# Substitutions in a minibinder against a MarR-type protein

The starting design is a helical minibinder of 94 residues, modelled against an HTH marR-type domain-containing protein from Lactobacillales.

Target sequence: MNPKNAPYGWLVKRIAHRLEQNMNNFLKPYNITIMQSWVLLYLKDTKECCTYKELEKEFEVSQPTMAGIISRLEQKELVTKVQDDKDKRVKKVRISDKGLDLIVLVCDHLQESEDDIIRGFSDKDQETFHSLLERAYYNVVERGDEND

Starting binder: MSEAYLSLSPEEKKRIRERQDRGQKEFRKILRRLKKEARRRGITSENEIFELLLEILEEERREHPEEMDEETFRFVFWLFWFFWPFVLELVRRS

In silico complex, binder last:
């Protein structure tokens, strides 16, 4: 369908679907899951080794589940398993340089997604677009358009 | 990986990472608040959890505007959108 002739509701639906598709498709070349990327994000934020126990607690998942996630990430060289200096039974993991580069790219993609919607808009057009979207939001969600 | 990012110097990559740090910290802070409050109120529906998230985000923007500037707010919102299925799963565990 030519966007010029599309109903308003179709345009809204197609834009939302495409944004979600773009987010999901961004990970495909790297063959990682959204959960794996979240673990990478957490490891980036902590900047140091984490124990498997800390990750299990943070993500509220079982030991086998977290061990599986970490093994998948290590297989792709996105993390490195680390042995604790004092206790060899304590399992630790840290983000690799490759993993850090990947999660930074994921975050950069997310940060650019908002700007992509309005690319090429003047400041005035951005303000108008946001205002009209707000009016449409209130028209659909509630009847309280008291600001007209 | 993007050719533009991969061609950056180590210093340029570090600046990009540091710019992202504020949003990551705010995301974790807001997620912890969302989990705590949703569990305390006993809400589990997606719509109610989403409305609570919006309430928390609005409070953070009002109370901590320097930490939750426009760029940070947009990034945090996109993080919640990107991770939304797992955010729901995590919040619903109690």
């Amino acid at each position: 369908m030519n966007p010029k002739n599309a109903p308003y509701g179709w345009l809204v639906k197609r834009i939302a679907h495409r944004l979600e598709q773009n987010m999901n498709n961004f990970l495909k070349p790297y063959n990682i899951t959204i959960m794996q990327s979240w673990v990478l994000l957490y490891l980036k934020d902590t900047k140091e080794c984490c124990t498997y126990k800390e990750l299990e607690k943070e993500f509220e998942v079982s030991q086998p589940t977290m061990a599986g996630i970490i093994s998948r990430l290590e297989q792709k060289e996105l993390v490195t398993k680390v042995q604790d200096d004092k206790d060899k039974r304590v399992k630790k993991v840290r983000i690799s340089d490759k993993g850090l580069d990947l999660i930074v790219l994921v975050c950069d993609h997310l940060q650019e997604s908002e700007d992509d919607i309005i690319r090429g808009f003047s400041d005035k057009d951005q303000e108008t677009f946001h205002s009209l979207l707000e009016r449409a939001y209130y028209n659909v969600v509630e009847r309280g358009d008291e600001n007209d | 990986m993007s050719e533009a990012y991969l061609s950056l110097s180590p210093e340029e990559k570090k600046r990009i990472r540091e710019r992202q740090d504020r949003g990551q910290k705010e995301f974790r802070k807001i997620l912890r608040r969302l989990k705590k409050e949703a569990r305390r109120r006993g809400i589990t529906s997606e719509n109610e959890i989403f409305e609570l998230l919006l309430e928390i985000l609005e409070e953070e923007r009002r109370e901590h505007p320097e930490e939750m500037d426009e760029e940070t707010f947009r990034f945090v919102f996109w993080l919640f959108w990107f991770f939304w299925p797992f955010v729901l799963e995590l919040v619903r565990r109690s």

The binder's helix 4 lays aromatic side chains across a hydrophobic patch around target Ile34, Trp38 and Leu41. Helix 2 adds salt bridges to target Lys44, Lys47, Asp45 and Glu60, while helix 1 reaches target Asp101 and Val104. All structures and outcomes here are computed predictions, with nothing measured in a lab.

Each variant is compared with the template, the best design so far. Substituted residues belong to the binder, and the partners they touch belong to the target.

## L31G + F75Y + F83D + F86W

Binder Leu31 touches Trp38, and Phe75 meets Cys107 and Gln111. Phe83 sits among Ile34, Ser37, Trp38 and Leu41, while Phe86 covers Ile34, Met35 and Trp38. Predicted affinity falls sharply. The variant cannot be placed reliably, so its contacts are unknown. A carboxylate in the hydrophobic patch is a plausible cause, though any of the substitutions could contribute.

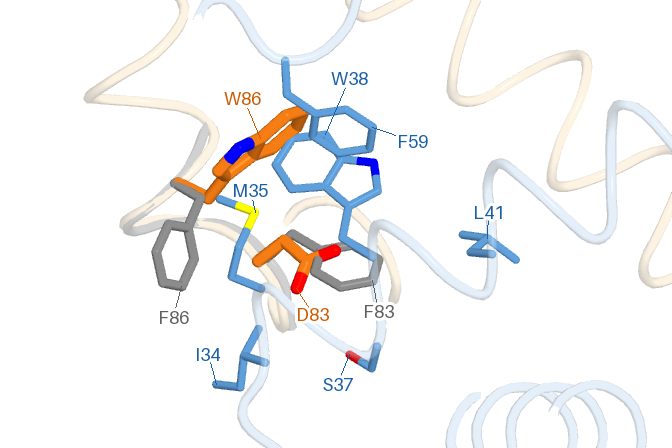
F83D + F86W laid onto the template's pose near target Ile34, Trp38 and Leu41, with old side chains gray, new ones orange and target residues blue. Throughout, dashed lines are the polar contacts of just the one model drawn; the description keeps to bonds found in a majority of the models.

## R28F + F86H

Binder Arg28 leans on Tyr42 and forms a salt bridge with Asp45; Phe86 covers Ile34, Met35 and Trp38. The pair is computed to be favorable, and this variant becomes the template. Phe28 contacts Trp38, Leu41, Tyr42 and Asp45, while His86 keeps its predecessor's partners. Wider nonpolar contact at position 28 probably outweighs the lost salt bridge.

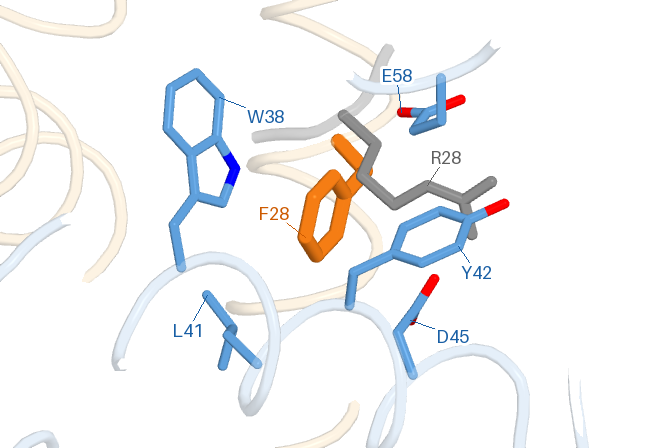
R28F beside target Trp38, Leu41, Tyr42 and Asp45.

## Q20L + L90F

Binder Gln20 hydrogen-bonds to the backbone of Val104, and Leu90 rests against Trp38 and Glu60. Predicted affinity falls steeply, so the template stays. Leu20 reaches Lys44, Ile103, Val104 and Cys107 but cannot make the hydrogen bond. Phe90 loses Trp38, and binder Arg39 loses its salt bridge to Glu60. Either site could be responsible.

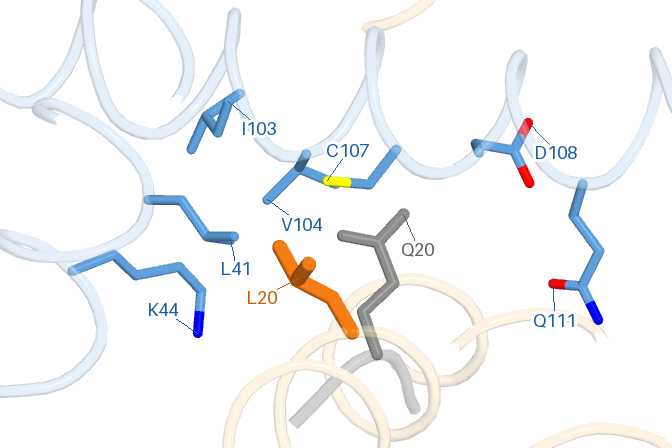
Q20L among target Lys44, Ile103, Val104 and Cys107.

## M1R + F83S

Binder Met1 touches Asp108, while Phe83 fills the space between Ile34, Ser37, Trp38 and Leu41. This variant is computed to be strongly unfavorable and is dropped. Arg1 only grazes Leu105, and Ser83 retains just Trp38, with a hydrogen bond. That bond seems a poor exchange for a buried phenyl ring.

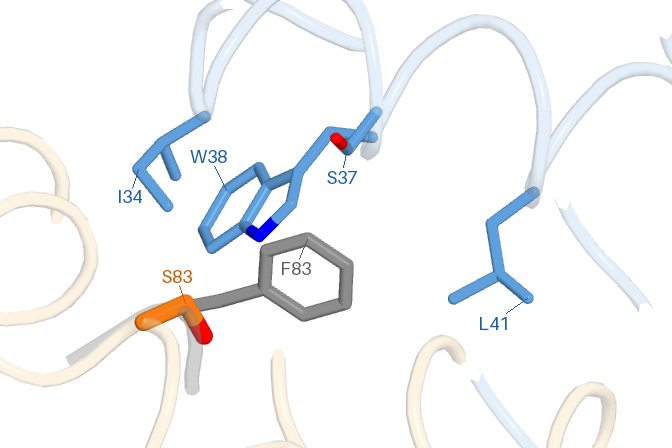
F83S with target Ile34, Ser37, Trp38 and Leu41.

## Y5V + F28W

Binder Tyr5 hydrogen-bonds to Asp101 and lies against Val104 and Leu105; Phe28 meets Trp38, Leu41, Tyr42 and Asp45. Predicted affinity falls, and neither substitution is kept. Trp28 adds Phe59 to its partners, but Val5 holds only Leu105. Losing the tyrosine's reach and hydroxyl may cost more than the larger ring gains.

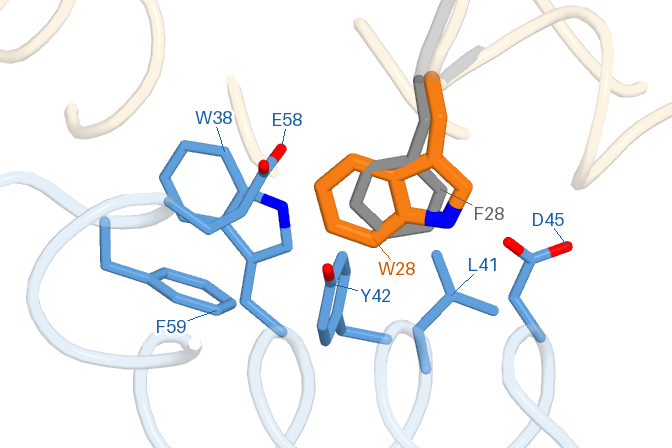
F28W near target Trp38, Tyr42, Asp45 and Phe59.

## E51K + R74L

Binder Glu51 has no lasting target contact, and Arg74 lies against Glu114. The computed effect is unfavorable, leaving the template unchanged. Lys51 gains a salt bridge to Asp145, whereas Leu74 hardly reaches Glu114. Removing a positive charge beside that acidic residue may explain the decline.

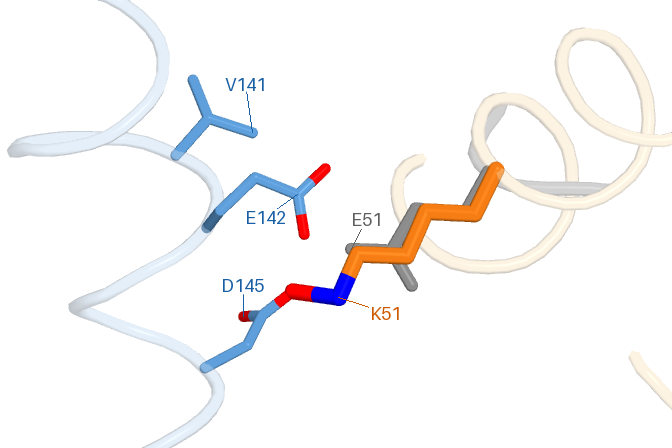
E51K near target Val141, Glu142 and Asp145.

## Y5R + R39H

Binder Tyr5 bonds to Asp101 and touches Val104 and Leu105, while Arg39 pairs with Glu60. A large fall in predicted affinity rules this variant out. Arg5 merely brushes Asp108 and Glu112, and His39 finds no stable partner. The binder appears to lose anchors at both ends of the interface.

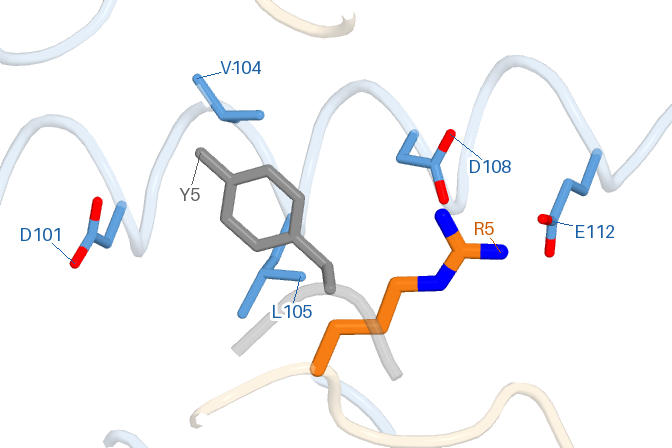
Y5R with target Asp101, Val104, Leu105, Asp108 and Glu112.

## R17V + F50W + W78S + F83R

Binder Arg17 contacts Lys44, Leu100 and Val104, and Phe50 touches Tyr137. Trp78 lies by Leu19 and Leu110 and bonds to Glu114, while Phe83 occupies the hydrophobic patch. The set is computed to be highly unfavorable and is discarded. Val17 keeps only Val104, and Trp50 and Ser78 scarcely reach the target. Arg83 bonds to Ser37 but loses Leu41. A charge in this patch is probably costly, alongside the other losses.

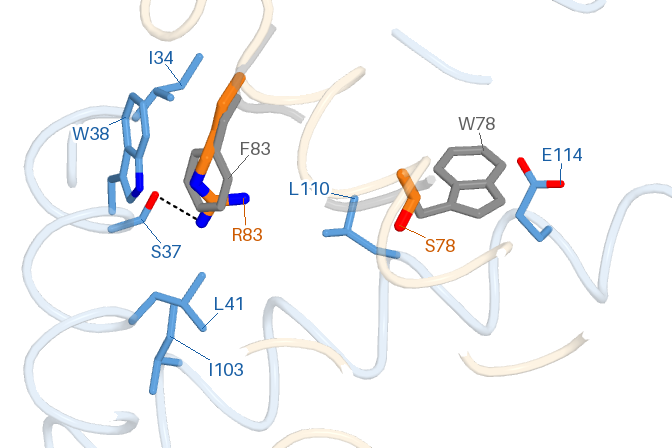
F83R + W78S near target Ile34, Ser37, Trp38, Leu110 and Glu114.

## Q20I + F27Y + K35Y + H86L

Binder Gln20 bonds to the Val104 backbone, Phe27 touches Leu41, Lys35 pairs with Glu60, and His86 covers Ile34, Met35 and Trp38. Predicted affinity falls, and the template stands. Tyr27 gains a hydrogen bond to Trp38, and Leu86 keeps the same neighbors. Ile20 touches Lys44, Val104 and Cys107 without the backbone bond, and Tyr35 gives up the salt bridge. These polar losses may dominate.

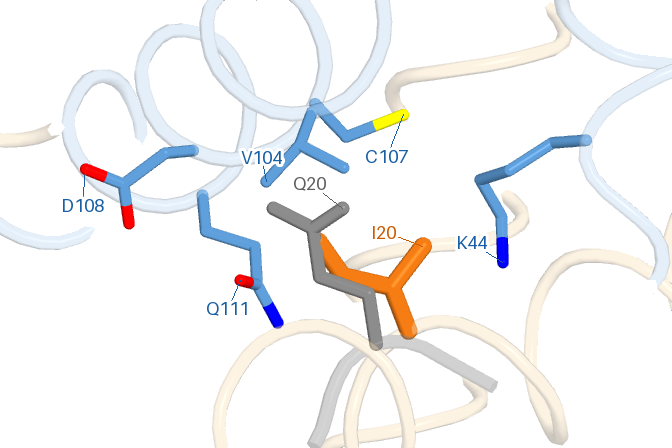
Q20I beside target Lys44, Val104 and Cys107.

## R22K + F83H

Binder Arg22 has no regular partner, whereas Phe83 contacts Ile34, Ser37, Trp38 and Leu41. Predicted affinity falls a long way, and the variant is set aside. Lys22 also stays clear of the target, and His83 touches only Trp38. This points to position 83, where even an aromatic replacement seems inadequate if it is smaller and more polar.

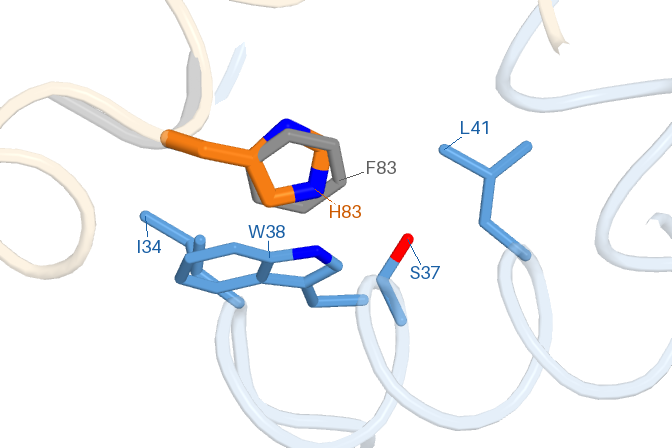
F83H among target Ile34, Ser37, Trp38 and Leu41.

## Q24I + F27Y

Binder Gln24 touches Leu41 and Asp45 and hydrogen-bonds to Lys44; Phe27 rests on Leu41. Predicted affinity rises, and both substitutions enter the template. Ile24 keeps the same neighbors without the hydrogen bond, while Tyr27 retains Leu41 and bonds to Trp38. Nonpolar cover for target Leu41 and the added hydroxyl could both help, but their shares are not separated.

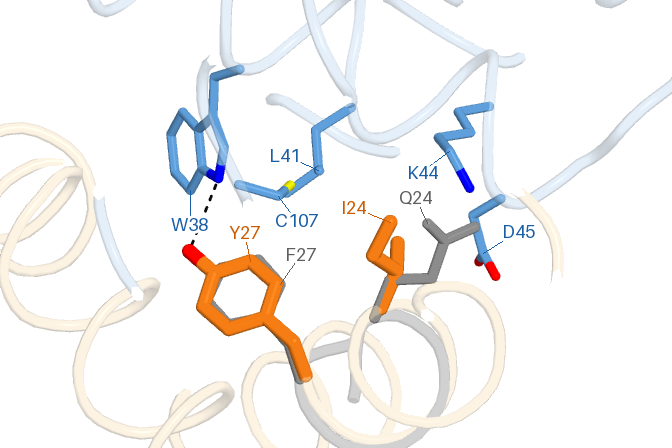
Q24I + F27Y beside target Trp38, Leu41, Lys44 and Asp45.

## M1R + V87Y

Binder Met1 touches Asp108, and Val87 touches Trp38. The pair is computed to be unfavorable and is not adopted. Arg1 forms a salt bridge with Glu112 and Tyr87 still meets Trp38, but binder Leu79 loses Leu41. The contacts offer no clear explanation.

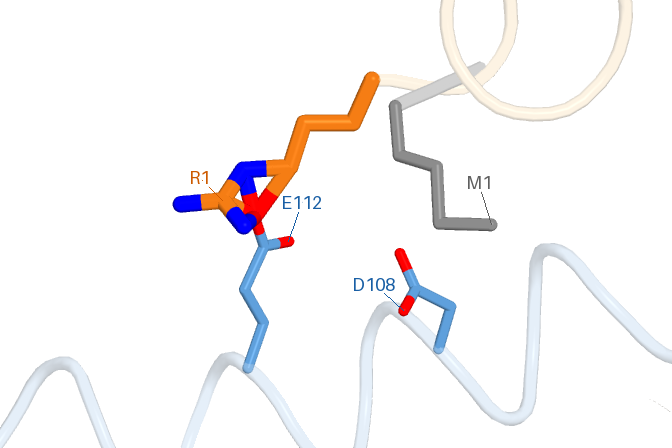
M1R near target Asp108 and Glu112.

## K13N + R17I

Binder Lys13 pairs with Asp101. Arg17 forms salt bridges with Asp97 and Asp101 and also contacts Lys44, Leu100 and Val104. Predicted affinity is essentially unchanged, and the template is retained. Asn13 leaves the interface, and Ile17 only skims Lys44 and Val104. These salt bridges apparently add little, perhaps because water competes for the charges.

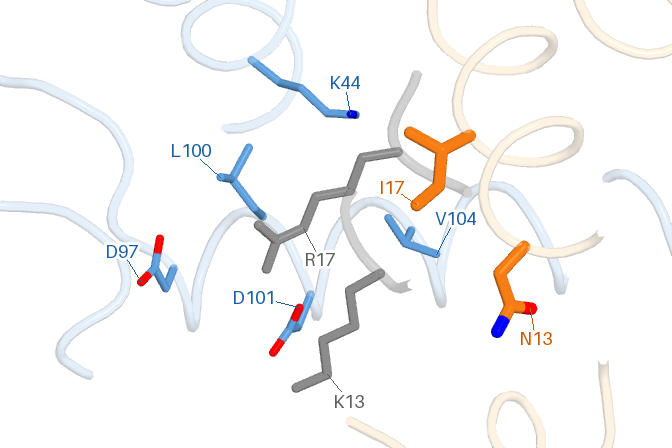
K13N + R17I with target Lys44, Asp97, Asp101 and Val104.

## I16V + N47D + F73E + W78R

Binder Ile16 grazes Val104, while Asn47 and Phe73 lack persistent contacts. Trp78 touches Leu19, Met23, Leu110 and Ser113 and bonds to Glu114. The combination is computed to be favorable and becomes the template. Val16 settles against Val104, and Asp47 and Glu73 remain without partners. Arg78 lies along Leu110 and Glu114 and hydrogen-bonds to Gln111. A long cationic side chain plausibly suits this partly acidic edge, though no substitution is isolated.

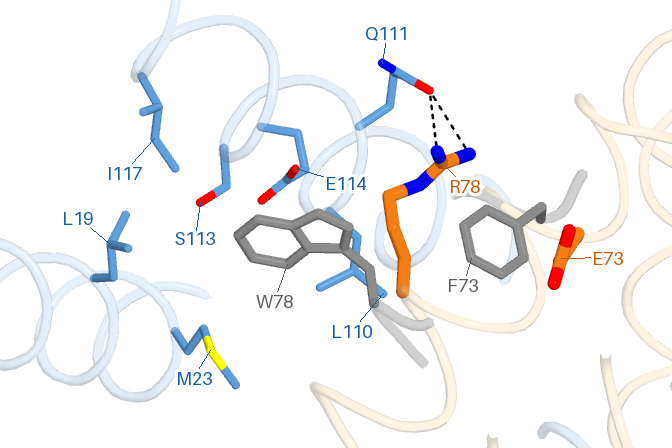
W78R + F73E, with target Leu19, Leu110, Gln111 and Glu114.

## Y5F + I24F + Y27W + R78W

Binder Tyr5, Tyr27 and Arg78 hydrogen-bond to Asp101, Trp38 and Gln111 respectively, and Ile24 touches Leu41, Lys44 and Asp45. Predicted affinity falls heavily, so nothing carries forward. Those hydrogen bonds all vanish, Phe24 trades Asp45 for Ile103 and Cys107, and Trp78 meets only Gln111. Earlier templates accommodate Trp78, so the lost hydroxyls or crowding from the larger helix 2 rings likely contribute.

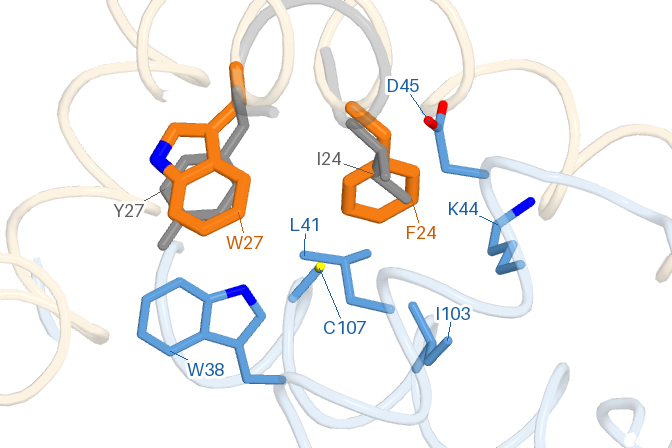
I24F + Y27W near target Trp38, Leu41, Ile103 and Cys107.

## F28R + E51L

Binder Phe28 contacts Leu41, Tyr42 and Asp45, and Glu51 has no settled partner. The computed effect is unfavorable, and the template holds. Arg28 regains the Asp45 salt bridge but loses Leu41, while Leu51 touches Tyr138. Together with the earlier R28F variant, this suggests that a ring serves position 28 better than a charge pair.

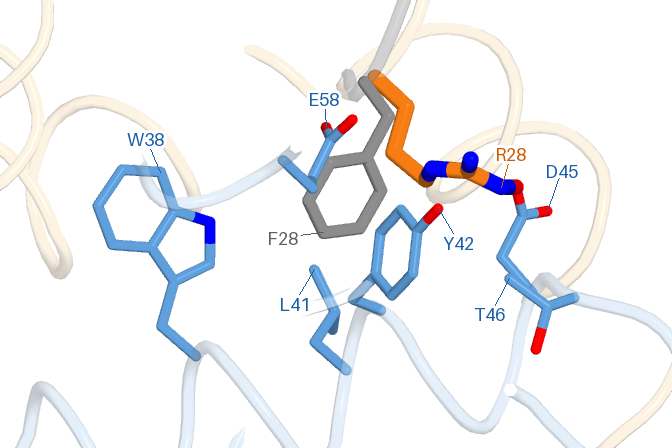
F28R beside target Leu41, Tyr42 and Asp45.

## The resulting design

The best design carries I16V + Q24I + F27Y + R28F + N47D + F73E + W78R + F86H. Its predicted affinity is far above that of the starting design, and its interface is modelled with confidence.

Final binder: MSEAYLSLSPEEKKRVRERQDRGIKEYFKILRRLKKEARRRGITSEDEIFELLLEILEEERREHPEEMDEETERFVFRLFWFFWPHVLELVRRS

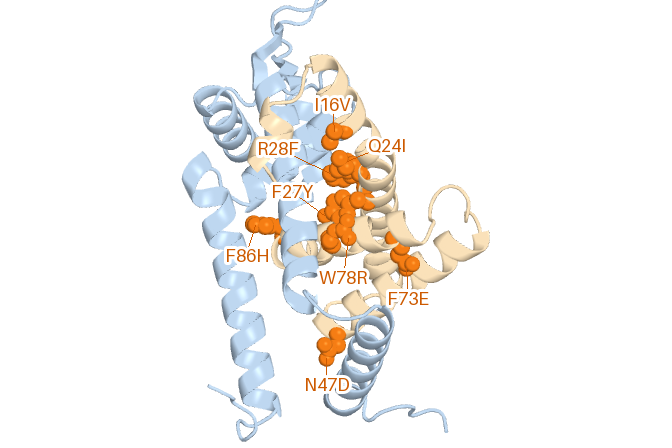
The whole final complex, with the target pale blue, the binder pale orange and side chains that differ from the start as orange spheres.

## What the predictions favor

The predictions favor hydrophobic cover over target Ile34, Trp38 and Leu41. Binder Phe83 has the strongest support, since every variant replacing it loses much predicted affinity. Around it, the preferred design has a phenyl ring at 28, isoleucine at 24, histidine at 86 and a tyrosine at 27 that bonds to target Trp38.

At the rim, the favored binder keeps Tyr5 on Asp101, Gln20 by Val104, Lys35 and Arg39 against Glu60, and Arg78 by Gln111 and Glu114. These assignments rest on combined substitutions and are less certain. The salt bridges from binder Lys13 and Arg17 appear dispensable.

The predictions argue against small, polar or charged residues at binder position 83 and, more tentatively, against aliphatic residues at 20 or bulkier rings at 24, 27, 87 and 90. A new peripheral salt bridge is not, by itself, a sign of higher predicted affinity.